Residue replacements in a nanobody modelled against an MqsR family toxin

The target was a type II toxin-antitoxin system MqsR family toxin from Lactobacillaceae.

Target sequence: MSCASQSTIKRFLIDFKKSLANGNWEIVQRREEYARLSMTPSAAKIILMELTPDDYVSGPENDRDRVGEFLWKFHKDGVLENDLYIKLKLIEDHAKVISFHETIYD

Starting nanobody, numbered sequentially along the chain: DVQLVESGGGLVQPGGSLRLSCAASESIFGINLLAWYRQGPGEQRELVAVIGAQGFSDYADSVKGRFTISRDNAKNMVYLLMSNLRPEDTAVYYCNRLGLNPWGQGTQVTVSS

Predicted complex (target, then binder):
Amino acid sequence: MSCASQSTIKRFLIDFKKSLANGNWEIVQRREEYARLSMTPSAAKIILMELTPDDYVSGPENDRDRVGEFLWKFHKDGVLENDLYIKLKLIEDHAKVISFHETIYD
Amino acid sequence: DVQLVESGGGLVQPGGSLRLSCAASESIFGINLLAWYRQGPGEQRELVAVIGAQGFSDYADSVKGRFTISRDNAKNMVYLLMSNLRPEDTAVYYCNRLGLNPWGQGTQVTVSS
Repeated sequence: MSCASQSTIKRFLIDFKKSLANGNWEIVQRREEYARLSMTPSAAKIILMELTPDDYVSGPENDRDRVGEFLWKFHKDGVLENDLYIKLKLIEDHAKVISFHETIYD
Repeated sequence: DVQLVESGGGLVQPGGSLRLSCAASESIFGINLLAWYRQGPGEQRELVAVIGAQGFSDYADSVKGRFTISRDNAKNMVYLLMSNLRPEDTAVYYCNRLGLNPWGQGTQVTVSS
């Protein structure tokens, strides 16, 4: 079950954005099968700062490759032609962007 | 498709101010990122400022504290207020949806004594 309560989602976003605002964040390049959007860190930061619980999809979910770490998934409309798929981690006070790319529809 | 048309450029003395305008052909209410870029002679186009739907903004280090990006969703306008202008700010300025085609013609800003 990866459906968090709204209060839990709000707390995650508050903590994630705090790390973002403090500069304690990074975009992790995990390019396996998806192209990363050509987007500057400044533009990505703005989108992340403007995430709301309405953008929430799922999480926390266990990261099978990193025991004790959890993935949080969001979608954001209205940035590019298609929705942005966003996958995040928060490890203590360090924010990681694991995925940040346009969703491809059939 | 949203068309973005830049205006308000001109010749200004160092230390001067100028406000650029960007008129959109349709509502920008649902557009989450709008940006100003600039391109100097012989240079690549660079991001100058970006603004989100909720008003969060960020700037290139070279213009921080001098430039202010804003948006008026009711008027379908994006603005760039440029203060304390320097000769190195001379460029063609573009308003764009984060690097998406098509680009407008831009508006020339020349900072010269």

All structures and binding outcomes described here were computed predictions, and none was measured in an assay.

(1) The G52->E variant, altered in CDR2, was predicted to bind far more weakly than the starting design, which remained the current lead. G52 had only grazed target I46 and E50, and the variant could not be placed reliably. Glutamate probably crowded this spot and may also have repelled target E50.

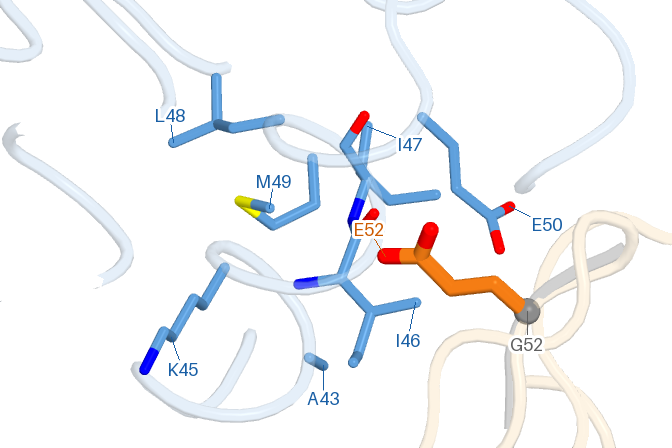
G52->E overlaid on the lead's pose near target I46 and E50, with the old side chain gray, the new one orange and target residues blue. These views use one predicted model apiece and draw its polar contacts as dashes; the discussion ignores those that don't recur across predictions.

(2) In the A53->I variant, predicted recognition of the target was intact, and the current lead stood. This CDR2 position hydrogen-bonded to target E50 through its backbone both before and after, so the larger hydrophobic side chain added no contact.

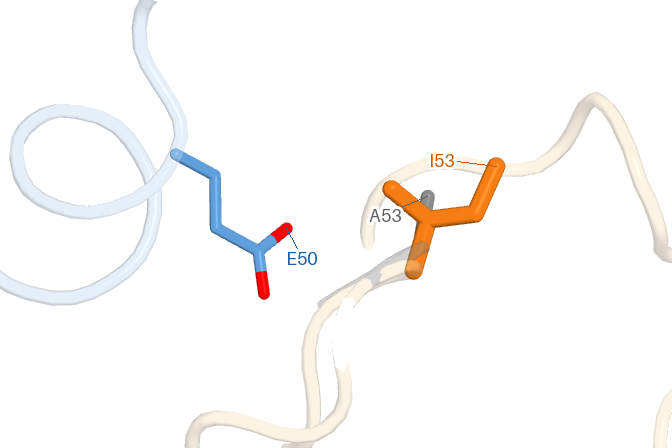
A53->I beside target E50.

(3) The predicted effect on affinity of combining G52->N and D58->H in CDR2 with L98->F in CDR3 was severely detrimental. In the current lead, D58 hydrogen-bonded to target S42, and L98 lay against target M39 and A43. The variant had no dependable pose, and the loss could not be assigned to any one replacement.

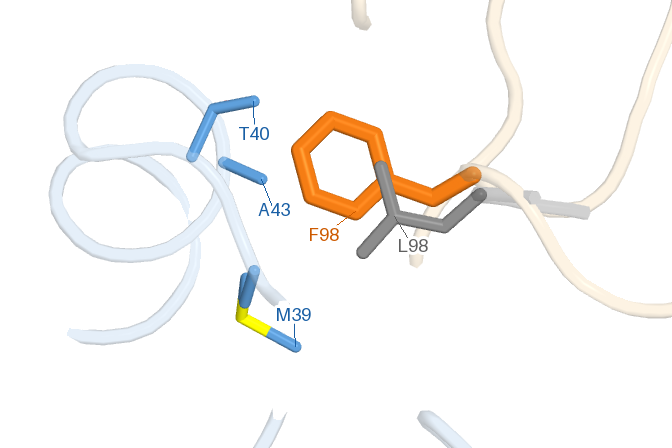
L98->F overlaid on the lead's pose, with target M39, T40 and A43.

(4) F56->V in CDR2 was a probable wash for modelled binding and was not retained. Valine gave up the phenylalanine's contact with target M49 but still touched target I46 and E50 and kept the backbone hydrogen bond to E50. The ring therefore seemed dispensable.

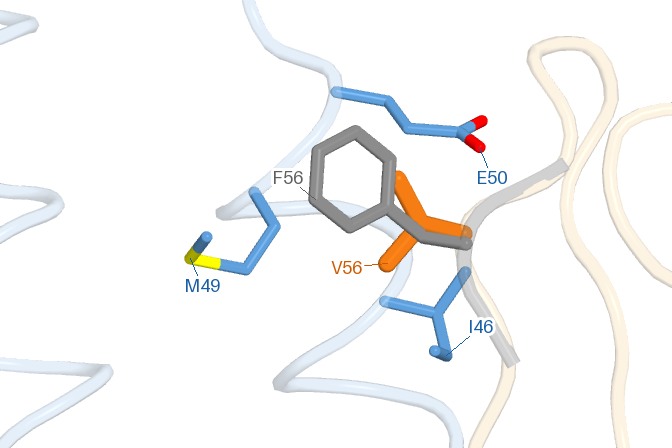
F56->V with target I46, M49 and E50.

(5) The L98->R variant, set against the current lead, was predicted to be an equivalent binder and was not adopted. Arginine stayed against target M39, left A43 and formed a salt bridge with target E102. Binder N32, in CDR1, lost its backbone-to-backbone hydrogen bond with target G78, so gains and losses may have cancelled.

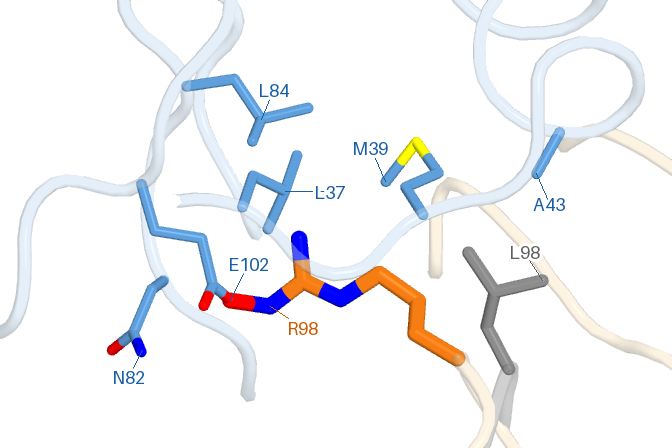
L98->R with target M39, A43 and E102.

(6) In the calculations, G30->S in CDR1 appeared neutral for binding, leaving the current lead unchanged. Glycine and serine alike only brushed target G78, and the added hydroxyl found no partner on the target.

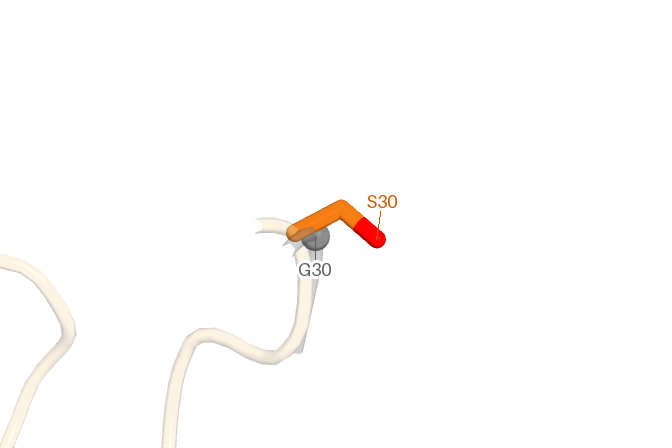
G30->S, with no target residue near enough to be drawn.

(7) The L100->V variant was expected to bind on par with the current lead, which was kept. Leucine at this CDR3 position had rested on target L80, whereas the shorter valine made no persistent contact. That hydrophobic contact apparently contributed little.

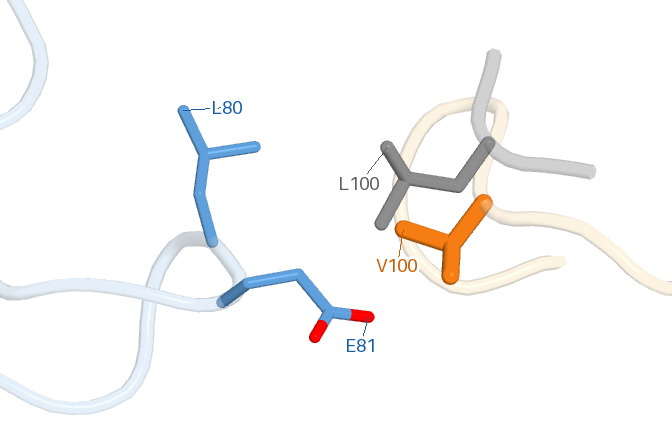
L100->V with target L80 and E81.

(8) In the S57->G variant, computed recognition was unchanged, as was the current lead. This CDR2 position only skimmed target I46 with either residue. Binder L33 (CDR1) and L98 gained contact with target L80 while binder N32 lost its hydrogen bonds to target D77 and G78, a rearrangement without evident net benefit.

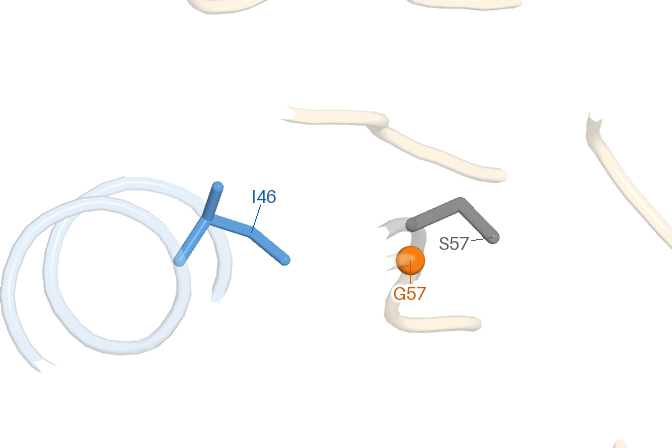
S57->G beside target I46.

(9) No effect on affinity was expected from A53->R, and the current lead stayed. Despite its positive charge, arginine formed no salt bridge with target E50 and simply preserved the backbone hydrogen bond. As with isoleucine, the side chain seemed to matter little here.

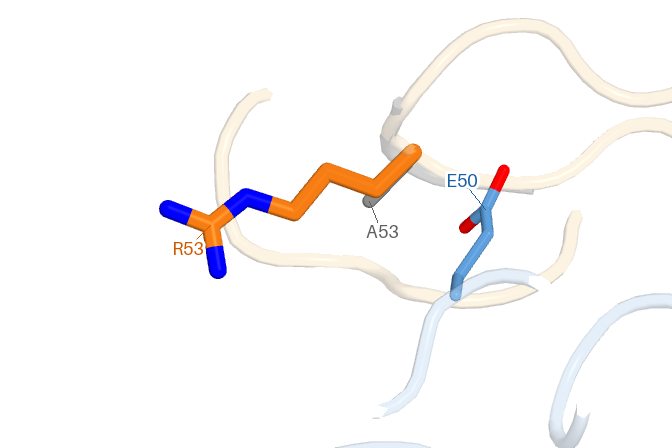
A53->R beside target E50.

(10) Together, N32->F, D58->S and L100->I were a probable impairment of modelled binding and were discarded. Binder F32 lay against target I47, E50, K76 and V79 but lacked the asparagine's hydrogen bonds to the backbone of target D77 and G78. Binder S58 still hydrogen-bonded to target S42, while binder I100 lost contact with target L80. Removing the polar side chain at 32 was a plausible cause, though it was not isolated.

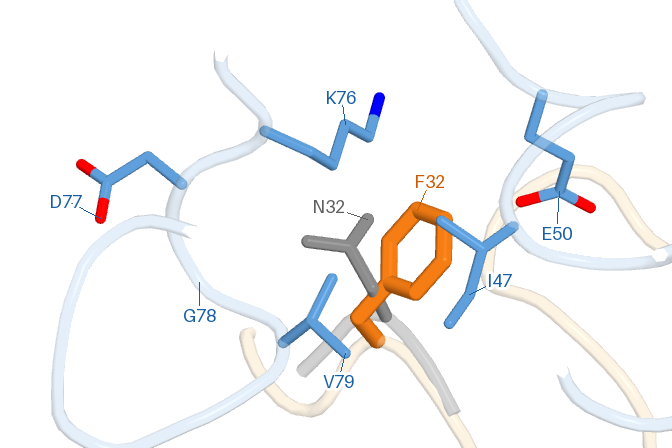
N32->F with target I47, E50 and K76 to V79.

(11) Against the current lead, the G52->D variant was predicted to be a far weaker binder, and it yielded no reliable pose. Aspartate, although shorter than glutamate, was no better accommodated beside target I46 and E50. Both results suggested too little room for a side chain, perhaps compounded by charge repulsion.

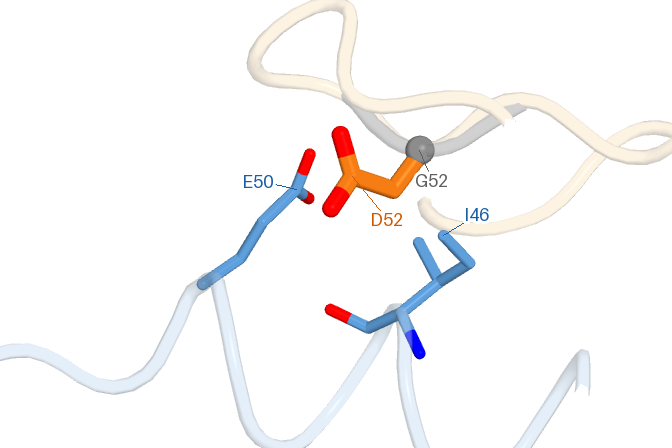
G52->D overlaid on the lead's pose, with target I46 and E50.

(12) In the calculations, the combination of L33->E, D58->H and R97->S appeared to compromise binding severely, and no trustworthy pose emerged. In the current lead, L33 sat among target M39, A43, I46, I47 and V79, while R97 of CDR3 lightly touched target G78 to L80. Burying a carboxylate in that hydrophobic patch was probably costly, but the other replacements may have contributed.

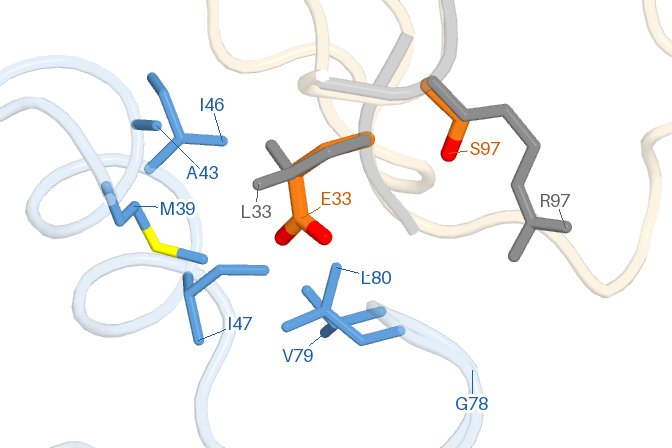
L33->E and R97->S overlaid on the lead's pose, with target M39, A43, I46, I47 and G78 to L80.

(13) The L98->F variant was predicted to bind more strongly and became the current lead. Leucine had touched target M39 and A43, whereas phenylalanine met T40, A43 and L80, plausibly spanning the gap between two target loops. Binder L33 moved from target V79 to L80, and binder R97 gained a salt bridge with target E81. The loss in design 3 thus probably arose from its other replacements.

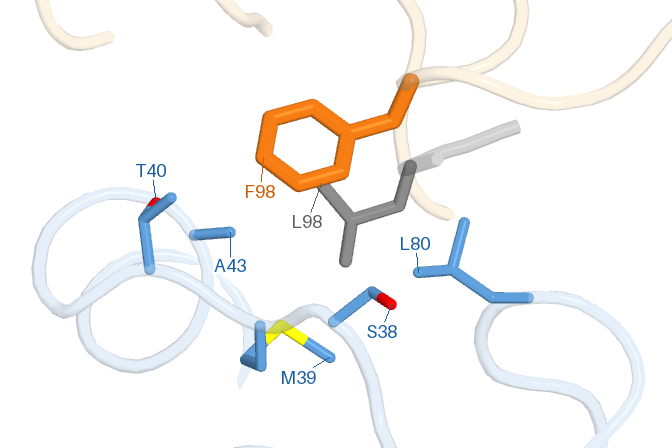
L98->F with target M39, T40, A43 and L80.

(14) In the L33->F variant, predicted recognition was much poorer, and the current lead was retained. The ring kept contact with target I46 and I47 but exchanged M39, A43 and L80 for E50, K76 and V79. Binder F98 left target L80, and the salt bridge from binder R97 to target E81 disappeared. The patch appeared to suit leucine's size and shape, with hydrophobicity alone being insufficient.

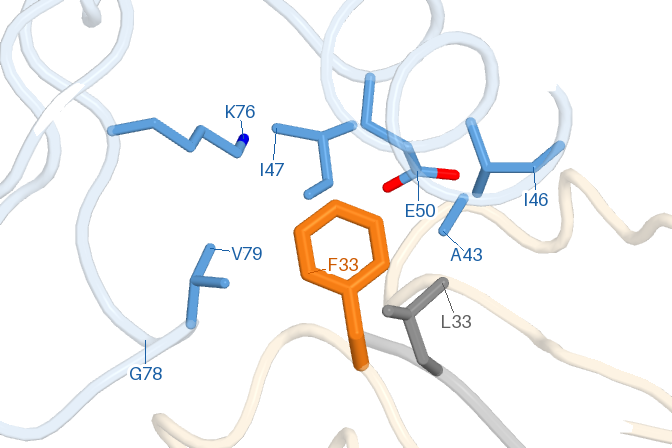
L33->F with target A43, I46, I47, E50, K76 and V79.

(15) The predicted effect of D58->E on affinity was beneficial, and this design became the current lead, carrying F98 with it. Glutamate gave up the aspartate's hydrogen bond to target S42 but lay against both S42 and I46 and formed a salt bridge with target K45. The extra methylene presumably brought the charge within reach of the lysine.

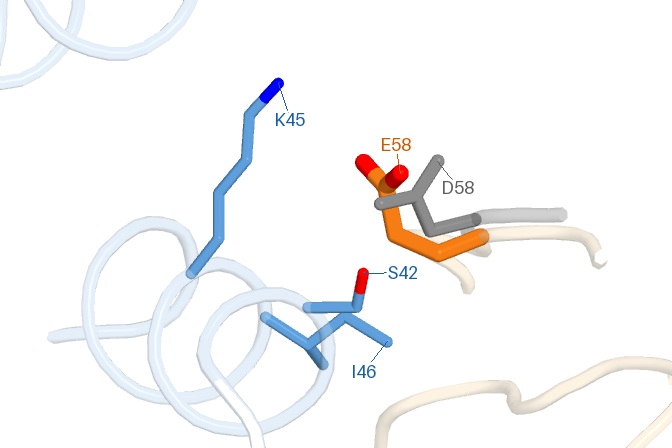
D58->E with target S42, K45 and I46.

(16) F98->S was a probable impairment of modelled binding and was not kept. Serine hydrogen-bonded to the backbone of target V79 and touched V79 and L80, but lost the ring's contacts with target T40 and A43. One hydrogen bond apparently could not compensate for the missing bulk.

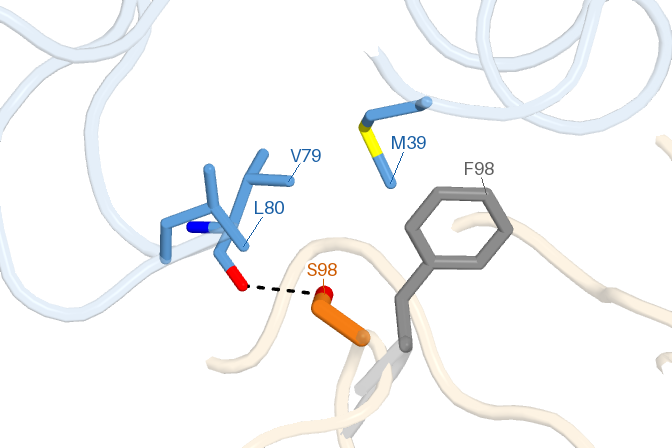
F98->S, with the previous binder overlaid on the new pose, near target M39, V79 and L80.

(17) The variant combining I51->L, A53->G and E58->D in CDR2 was predicted to be a weaker binder than the current lead, which stood. Binder L51 lost the isoleucine's marginal contact with target I46, and binder G53 kept the backbone hydrogen bond to target E50. Binder D58 touched only target S42, forfeiting K45 and I46. This reversal of design 15 was the likeliest cause, although the other replacements were not separated from it.

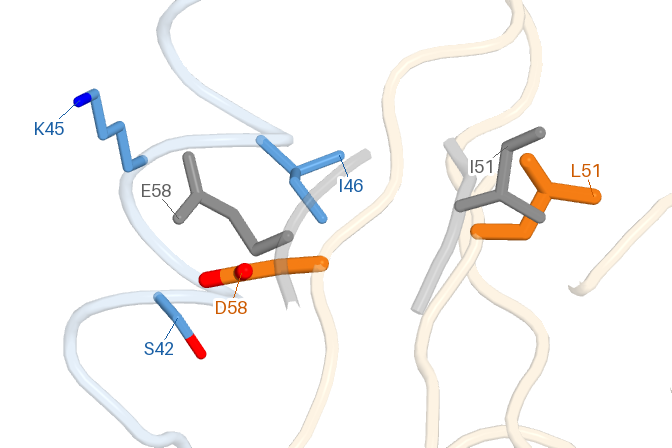
E58->D and I51->L with target S42, K45 and I46.

(18) In the calculations, G52->I with Q54->H and L100->V appeared to compromise binding heavily, and the variant could not be positioned with confidence. In the current lead, Q54 of CDR2 hydrogen-bonded to target E50, and L100 touched target L80 and E81. Valine at 100 had been neutral earlier, whereas every design lacking G52 had fared very poorly. Crowding at 52 was therefore suspected, without excluding a role for H54.

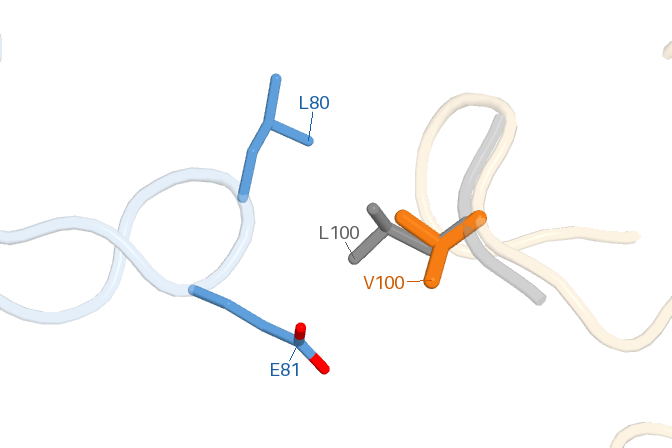
L100->V overlaid on the lead's pose, with target L80 and E81.

(19) The variant combining A53->R, F56->H and F98->Y was expected to bind more strongly and became the current lead. Binder R53 kept the backbone hydrogen bond to target E50. Binder H56 preserved the phenylalanine's contacts with target M49 and E50, adding contact with I46 and a further hydrogen bond to E50. Binder Y98 lay against target M39 and A43, leaving L80, and hydrogen-bonded to the backbone of target T40. The two polar rings may have helped by pairing packing with hydrogen bonding, but neither was tested alone.

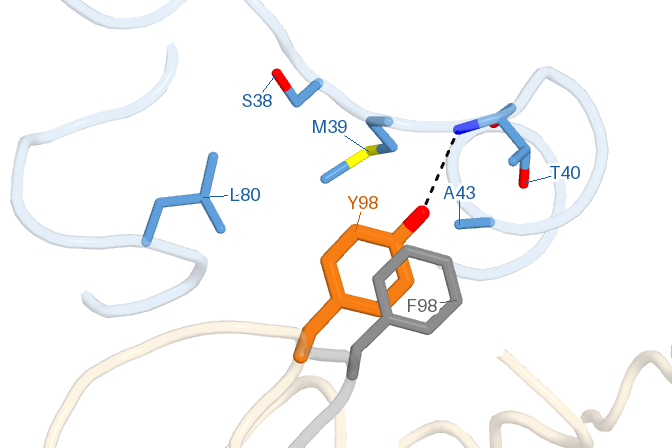
F98->Y with target M39, T40, A43 and L80.

Design 19 was the best overall, with a confidently modelled interface and far stronger predicted binding than the starting nanobody. It carried A53->R, F56->H, D58->E and L98->Y.

Final sequence: DVQLVESGGGLVQPGGSLRLSCAASESIFGINLLAWYRQGPGEQRELVAVIGRQGHSEYADSVKGRFTISRDNAKNMVYLLMSNLRPEDTAVYYCNRYGLNPWGQGTQVTVSS

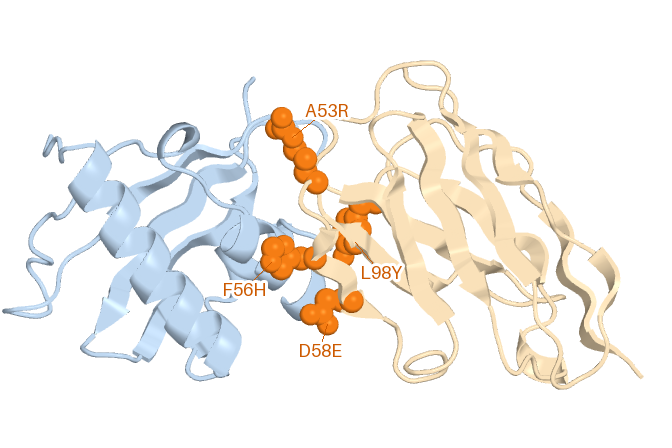
The final complex, with the target pale blue, the binder pale orange and side chains differing from the start shown as orange spheres.

The predictions favored a binder that covered the target helix from S42 to E50 and reached the loops around T40 and G78. In CDR2, the backbone of residues 53 to 56 held target E50, with glycine preferred at 52 and varied side chains tolerated at 53. Position 56 accepted valine or phenylalanine, while histidine offered an extra hydrogen bond. Glutamate was favored over aspartate at binder position 58, against target S42 and I46, although its salt bridge to K45 was not evident in the final model. Leucine suited binder position 33, against target I46 and I47, and asparagine at 32 supplied hydrogen bonds to the target's D77 and G78 backbone. Binder position 98 was best served by an aromatic ring near target T40 and A43.

The predictions argued against any tested side chain at binder position 52, phenylalanine at 33 and a small residue at 98. An acid at 33, phenylalanine at 32 and histidine at 58 were also suspect, although they appeared only in combinations.